Variants of a minibinder against a bacterial DUF86 domain-containing protein

The binder covered a mostly helical face of a bacterial DUF86 domain-containing protein, with a hydrophobic patch at one end and a mix of arginines and acidic side chains at the other. Every structure and binding effect here is a computed estimate that only experiment could confirm.

Target sequence: MKNEIIERKIAFIKEQINDIELLIRNKSREEILKDQWLIKGLKYSLQTAIEAMIDITFHICAKHFKKAPIDARDGLSILLDKNIITERDFLTFSQMIGFRNRIVHGYEQVSAERVYEIASSGLSDLEHFIDLILRYTKL

Starting binder sequence: MLTEEQDDKYSDILVEAVAEGKISPAEYVRRMTGALRKEAAEAGGENISDEYAEERLAELRADLA

This is the structural model for those sequences.
Amino acid sequence: MKNEIIERKIAFIKEQINDIELLIRNKSREEILKDQWLIKGLKYSLQTAIEAMIDITFHICAKHFKKAPIDARDGLSILLDKNIITERDFLTFSQMIGFRNRIVHGYEQVSAERVYEIASSGLSDLEHFIDLILRYTKL
Amino acid sequence: MLTEEQDDKYSDILVEAVAEGKISPAEYVRRMTGALRKEAAEAGGENISDEYAEERLAELRADLA
């Protein structure tokens, strides 16, 4: 089954992951933390990758299950109910939504150290989401 | 229904409880999906008051302490 929208969103997430990995490979933690433009770049790539994950979730809910989630976590609950993700996956992806919300809405300041931590150790969670979606859609 | 900020605070408390071994990932899911569904049903899709939400967060913290 081909789905050009999902494929484009997956390609976008992979592009963000690659950009983050290149930065972290080529610069030290100290160099990155000192440069507010590099932190802004990490925030942008993480935010937009997570938004693409949410977009894929909403697309599957609407097109495959004919359900309109009330929010991103509700979208994840539909994927859980359909056995596309596990309970552990729900917890992990729900935390990513919380991080994105703080970046976008600013009701809690996210430190440069926290952004770096997520960028350096959290990319496998985005890759795991992609793997789950590819397995579900058999792309 | 909970605001986005309230929902994120609720999630953070439950995530810490999972990390401390006080609840399972399955229990995290039950509380996150149950709480959202119950609040939406009771409010008819409208947000609950900040006072009520803070009381519920305080009760959750106490329950998991």
């Amino acid at each position: 089954m081909k789905n050009e929208i999902i494929e484009r969103k997956i390609a976008f997430i992979k592009e963000q992951i690659n950009d983050i990995e290149l930065l972290i490979r080529n610069k030290s933690r100290e160099e990155i933390l000192k440069d507010q433009w590099l932190i802004k770049g990490l925030k942008y790539s993480l935010q937009t990758a997570i938004e693409a994950m949410i977009d894929i979730t909403f697309h599957i809910c609407a097109k495959h299950f004919k359900k309109a989630p009330i929010d991103a976590r509700d979208g994840l609950s539909i994927l859980l109910d359909k056995n596309i993700i596990t309970e552990r996956d729900f917890l992990t992806f729900s935390q990513m939504i919380g991080f994105r919300n703080r970046i976008v809405h600013g009701y809690e300041q996210v430190s440069a150290e926290r952004v770096y931590e997520i960028a350096s150790s959290g990319l496998s969670d985005l890759e795991h989401f992609i793997d789950l979606i590819l397995r579900y859609t058999k792309l | 229904m909970l605001t986005e900020e309230q929902d994120d605070k609720y999630s953070d408390i439950l995530v810490e409880a999972v990390a401390e071994g006080k609840i399972s990932p399955a229990e995290y899911v039950r509380r996150m999906t149950g709480a959202l569904r119950k609040e939406a049903a009771e409010a008819g899709g409208e947000n609950i008051s900040d006072e009520y939400a803070e009381e519920r967060l305080a009760e959750l913290r106490a329950d998991l302490a």

The 65-residue binder laid its first two helices across this face. Every residue mentioned with a number of 70 or above belongs to the target, and the rest belong to the binder.

Trial 1 made p.Val18Ile in the first helix, where valine rested on target Leu91. The substitution was predicted to leave affinity about the same, so the start remained the running best. Isoleucine met the same leucine, and its extra methyl apparently added little.

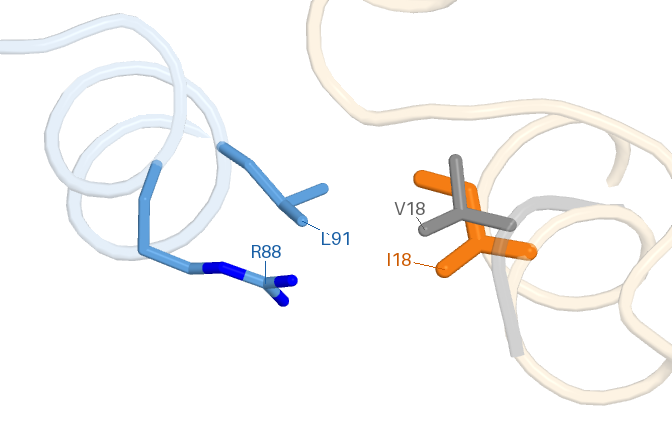
The p.Val18Ile site, with the old side chain gray, the new one orange, and target Arg88 and Leu91 blue. The close-ups each come from a single predicted structure, whose polar contacts are dashed; only those that persist from model to model count as bonds in the text.

Trial 2, p.Glu5Asp, shortened a first-helix glutamate that lay against target Tyr107. Predicted affinity worsened. Aspartate touched Gly106 and Tyr107, but binder Asp8 lost its salt bridge to Arg102 and its hydrogen bond to Tyr107. That probably outweighed new contacts from Lys9 and Asp12 to the tyrosine.

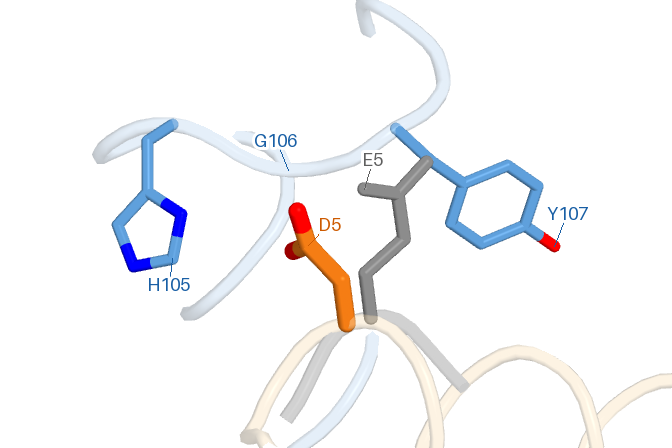
The p.Glu5Asp site with target His105, Gly106 and Tyr107.

Trial 3, p.Asp7Gln, replaced a first-helix aspartate that paired with target Arg73 but sat near the like charge of Asp71. The prediction flagged a large affinity gain, and this became the running best. Glutamine hydrogen-bonded to both residues, while binder Met1 reached Ile70 and Glu4 paired with Arg100. A neutral amide can both donate and accept hydrogen bonds, so it likely served both neighbours while removing the repulsion.

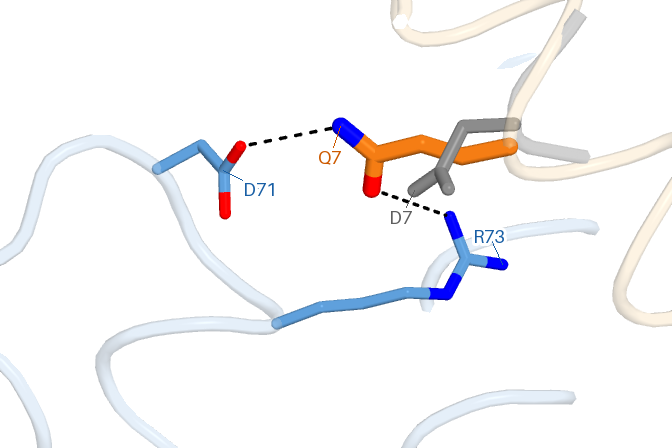
The p.Asp7Gln site with target Asp71 and Arg73.

Trial 4 made p.Pro25Glu early in the second helix, where proline touched target Arg88. Binding was computed to be weaker. Glutamate formed a salt bridge with Arg88, but exposed ion pairs often contribute little, and this one may not have repaid small packing losses elsewhere.

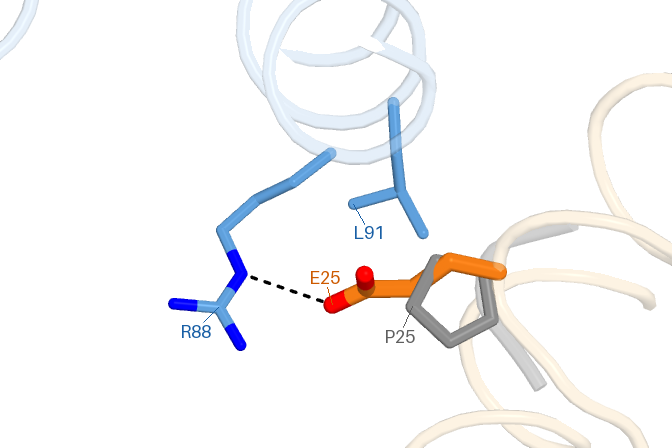
The p.Pro25Glu site with target Arg88 and Leu91.

Trial 5 combined p.Glu4Arg + p.Glu5Val + p.Tyr28Asn. Glu4 had engaged target Arg100, Asn101 and His105, and Glu5 had touched Tyr107. Tyr28, on the second helix, had covered Phe90 and Leu91 and hydrogen-bonded to Ser94. The combination severely compromised predicted affinity. No reliable binding arrangement emerged. Reversing a charge beside Arg100 and removing the aromatic ring are both plausible causes, but neither was tested alone.

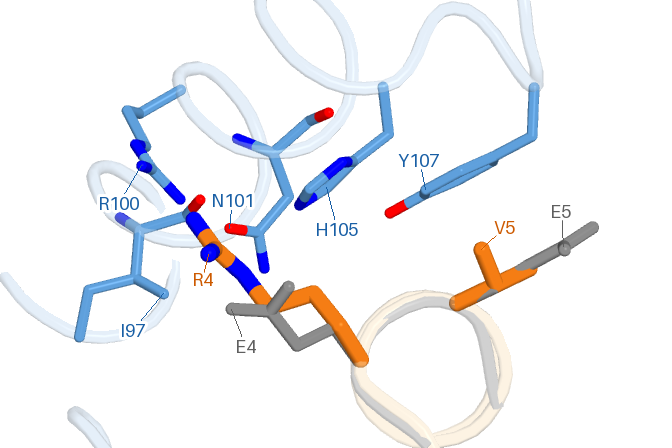
The p.Glu4Arg + p.Glu5Val sites, overlaid on the earlier pose, with target Ile97, Arg100, Asn101, His105 and Tyr107.

Trial 6, p.Asp12Asn, neutralized a first-helix aspartate that paired with target Arg102 close to Glu108. Modelled affinity fell. Asparagine held no lasting contact, and Asp8 also let go of Arg102. Attraction to the arginine seemed to matter more here than repulsion from the glutamate.

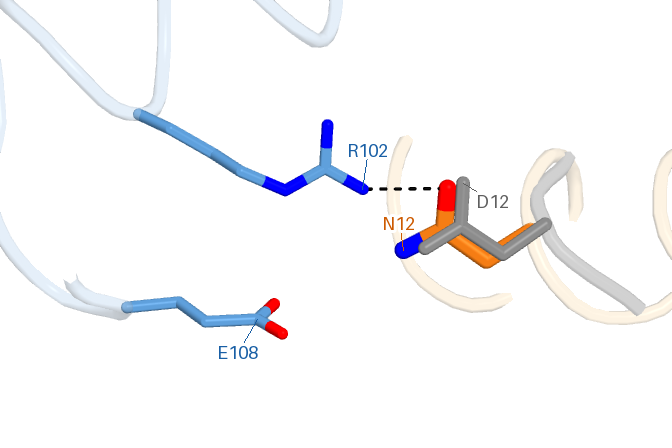
The p.Asp12Asn site with target Arg102 and Glu108.

Trial 7, p.Ala26Thr, enlarged a second-helix alanine that only grazed target Glu87. The prediction pointed to a loss of affinity. Threonine gained a hydrogen bond to Glu87 while Tyr28 eased away from Ser94, and these contacts do not clearly explain the loss.

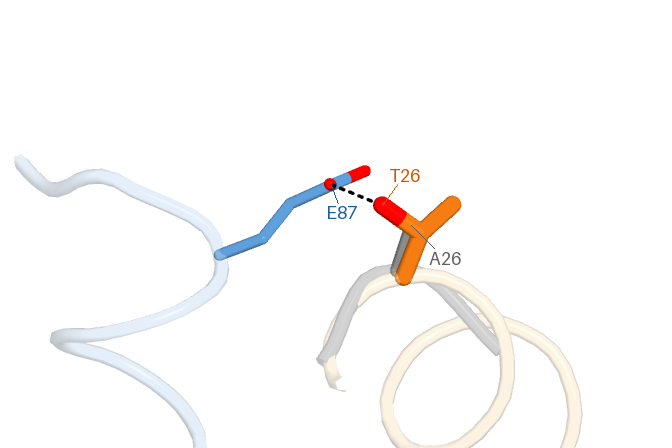
The p.Ala26Thr site with target Glu87.

Trial 8, p.Leu36Phe, changed a second-helix leucine that leaned on target Arg73. Computed binding weakened. Phenylalanine found no stable partner, and the Met1 contact with Ile70, the Glu4 bridge to Arg100 and the packing of Gln7 against Arg73 disappeared. The rigid ring probably could not fit where leucine had.

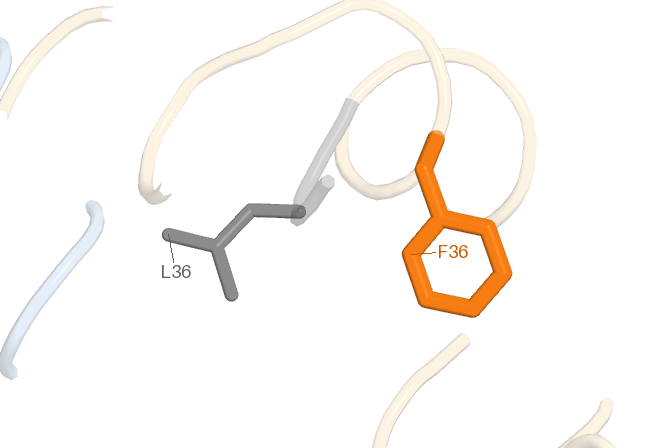
The p.Leu36Phe site, with the old binder overlaid on the new pose and no target residue near enough to draw.

Trial 9, p.Pro25Ile, returned to the proline beside target Arg88. The substitution left predicted affinity essentially intact and was not carried forward. Isoleucine spread over Glu87, Arg88 and Leu91 to no evident benefit. Tyr28 lost its packing against Ser94 here too, so that loss alone is a weak explanation for other setbacks.

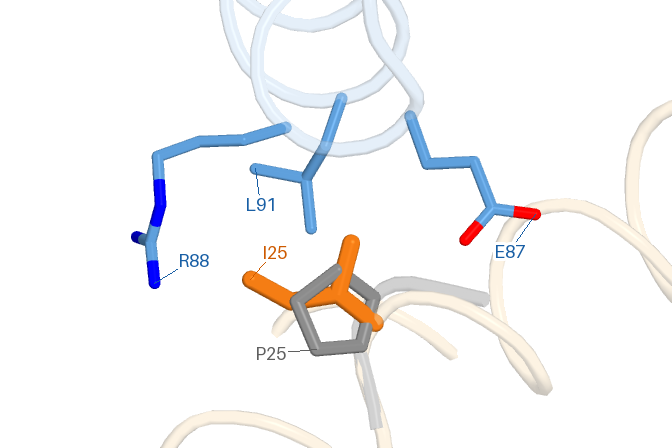
The p.Pro25Ile site with target Glu87, Arg88 and Leu91.

Trial 10 combined p.Asp8Met + p.Asp12Tyr + p.Val18Leu along the first helix. Asp8 had bridged target Arg73 and Arg102 and hydrogen-bonded to Asn101 and Tyr107, Asp12 had shared Arg102, and Val18 had touched Leu91. Predicted affinity worsened sharply. The binder could no longer be placed with confidence. Stripping the arginines of their acidic partners is a likely cause, though the leucine could also have contributed.

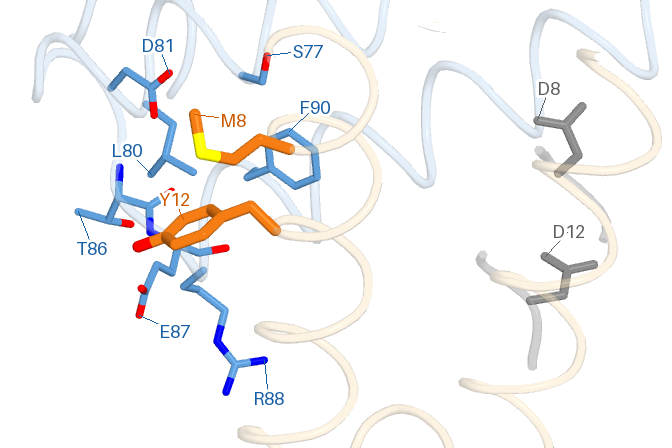
The p.Asp8Met + p.Asp12Tyr sites, overlaid on the earlier pose, with target residues including Leu80, Glu87, Arg88 and Phe90.

Trial 11, p.Val29Ile, added a methyl to a second-helix valine nestled among target Leu80, Glu87 and Phe90. The model flagged a large affinity loss. Isoleucine kept the same neighbours, so the contacts offer no explanation, although crowding is possible.

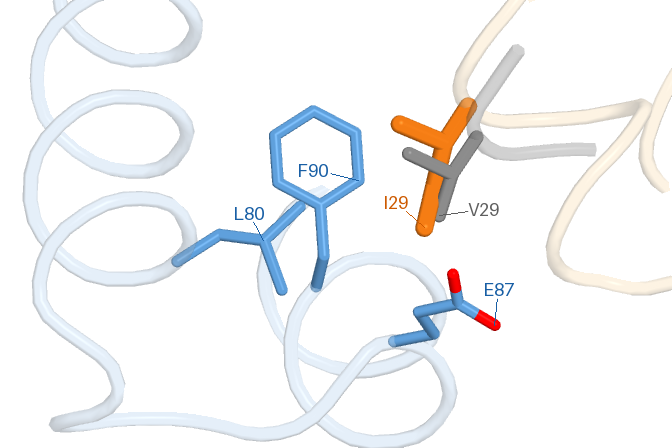
The p.Val29Ile site with target Leu80, Glu87 and Phe90.

Trial 12, p.Gln7Trp, replaced the glutamine hydrogen-bonded to target Asp71 and Arg73. Binding was computed to be much weaker. Tryptophan only brushed those residues, presumably because a bulky indole cannot reproduce the amide's paired donor and acceptor.

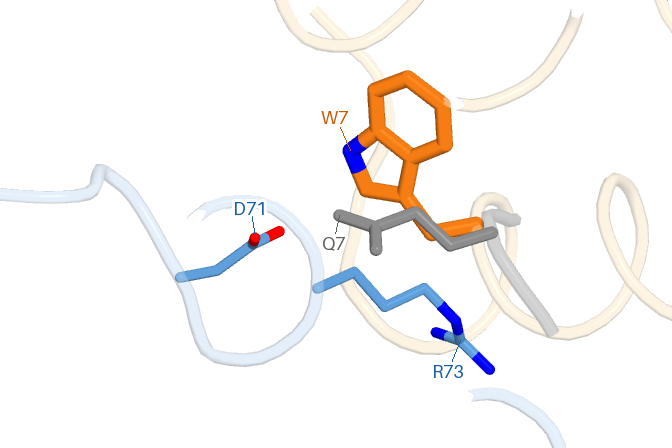
The p.Gln7Trp site with target Asp71 and Arg73.

Trial 13 made p.Val18Leu alone, at the valine against target Leu91. The substitution was predicted to compromise affinity badly. Leucine reached Phe90 as well as Leu91, but the binder sat differently on the target. Since isoleucine had been tolerated, the site seemed to prefer a beta-branched shape.

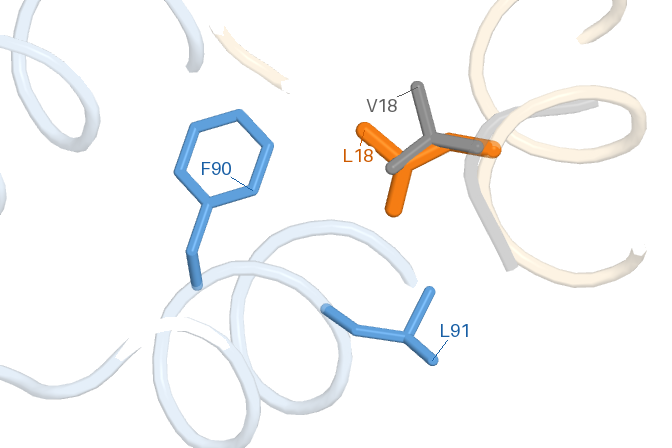
The p.Val18Leu site, with the old binder overlaid on the new pose, beside target Phe90 and Leu91.

Trial 14, p.Met1Trp, altered the N-terminal loop residue that touched target Ile70. Expected affinity dropped steeply. Tryptophan contacted Ile70, Asp71 and Asp74 and hydrogen-bonded to Asp71, while Asp8 lost its packing against Arg102. Accommodating the ring may have disturbed the first helix, but the contacts hardly account for so large a drop.

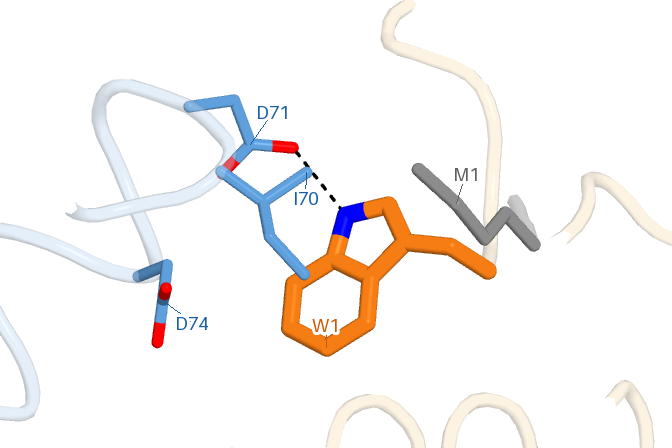
The p.Met1Trp site with target Ile70, Asp71 and Asp74.

Trial 15, p.Gln7Arg, put a positive charge where glutamine linked target Asp71 and Arg73. The prediction signalled a large loss of affinity. Arginine paired with Asp71 but no longer engaged Arg73, and Asp8 lost its bridge to Arg102. This seemed to mirror the original aspartate, with either charge suiting one neighbour and opposing the other.

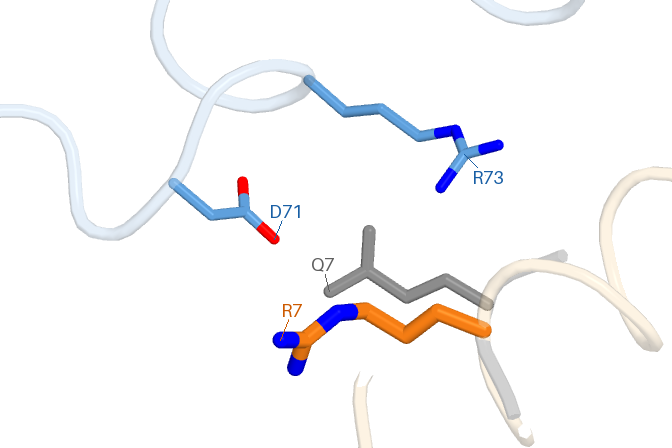
The p.Gln7Arg site with target Asp71 and Arg73.

Trial 16 combined p.Pro25Glu + p.Val29Ala + p.Ala40Arg along the second helix. Pro25 had touched target Arg88, Val29 had sat among Leu80, Glu87 and Phe90, and Ala40 had no steady partner. Computed binding was tighter, and all three joined Gln7 in the running best. Glu25 paired with Arg88 and touched Leu91, Ala29 retained only Glu87, and Arg40 lay against Ile70 and formed a salt bridge with Asp74. Because p.Pro25Glu alone had been unfavorable, the arginine's reach or the room left by alanine may have helped, but their contributions cannot be separated.

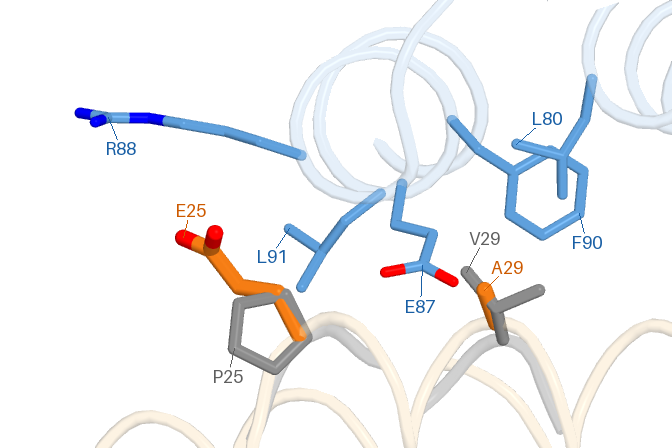
The p.Pro25Glu + p.Val29Ala sites with target Leu80, Glu87, Arg88, Phe90 and Leu91.

Trial 17 combined p.Gln7Asp + p.Tyr28His + p.Met32Ile. Gln7 had bonded to target Asp71 and Arg73, Tyr28 had engaged Phe90, Leu91 and Ser94, and Met32 had rested on Phe90. Together the substitutions greatly reduced predicted affinity. Asp7 again faced the like charge of Asp71, His28 lost Ser94, and Ile32 kept Phe90, while Asp8 parted from Arg102. Trial 3 suggests that the aspartate bore some of the blame.

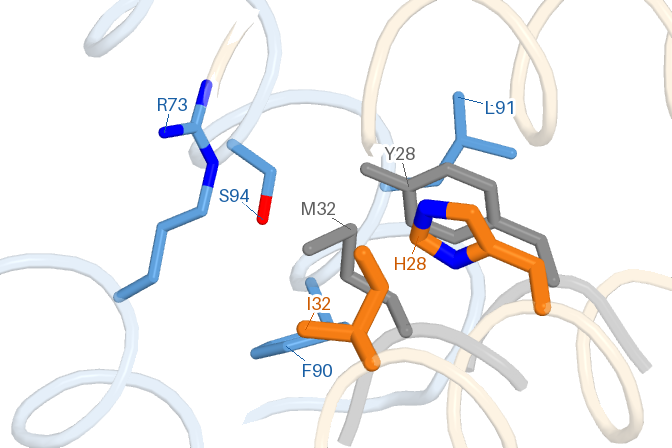
The p.Tyr28His + p.Met32Ile sites with target Arg73, Phe90, Leu91 and Ser94.

Trial 18, p.Glu39Tyr, changed a second-helix glutamate with no persistent target contact. Predicted affinity improved, making this the running best. Tyrosine had no steady partner either, so direct contacts do not explain the gain. Removing negative charge in the vicinity of target Asp71 is one possibility.

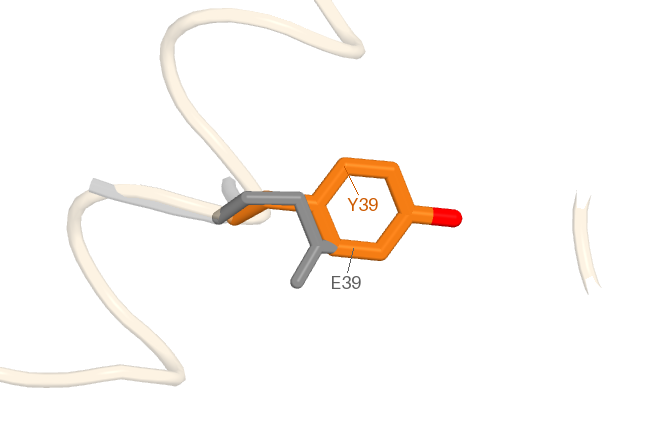
The p.Glu39Tyr site, with no target residue near enough to draw.

The best design overall carried p.Asp7Gln + p.Pro25Glu + p.Val29Ala + p.Glu39Tyr + p.Ala40Arg. It was predicted to bind far better than the start, with a confidently modelled interface.

Final binder sequence: MLTEEQQDKYSDILVEAVAEGKISEAEYARRMTGALRKYRAEAGGENISDEYAEERLAELRADLA

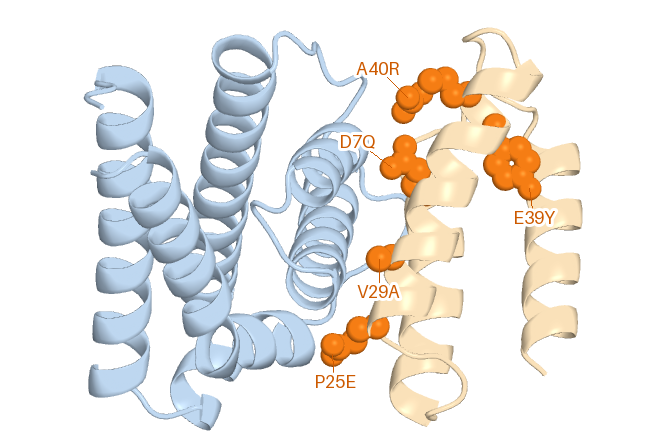
The final complex, with the target pale blue, the binder pale orange, and side chains that differ from the start as orange spheres.

At the charged end of this surface, the predictions favored a neutral amide at binder position 7, between target Asp71 and Arg73, over either charge or a bulky ring. They also favored keeping aspartates at positions 8 and 12 against Arg102, and every variant that lost the Asp8 bridge to that arginine fared worse. At the hydrophobic end, the best design covered Phe90 and Leu91 with Tyr28, Met32, Thr33 and a beta-branched residue at position 18. Glu25, Ala29 and Arg40 were favored as a set, and tyrosine was preferred to glutamate at position 39.

The predictions argued against shortening Glu5, against leucine at position 18, threonine at 26 or isoleucine at 29, and against the aromatic rings tried at 1 and 36. Several of these added contacts and still lowered modelled affinity, so a new contact is best judged together with what it displaces.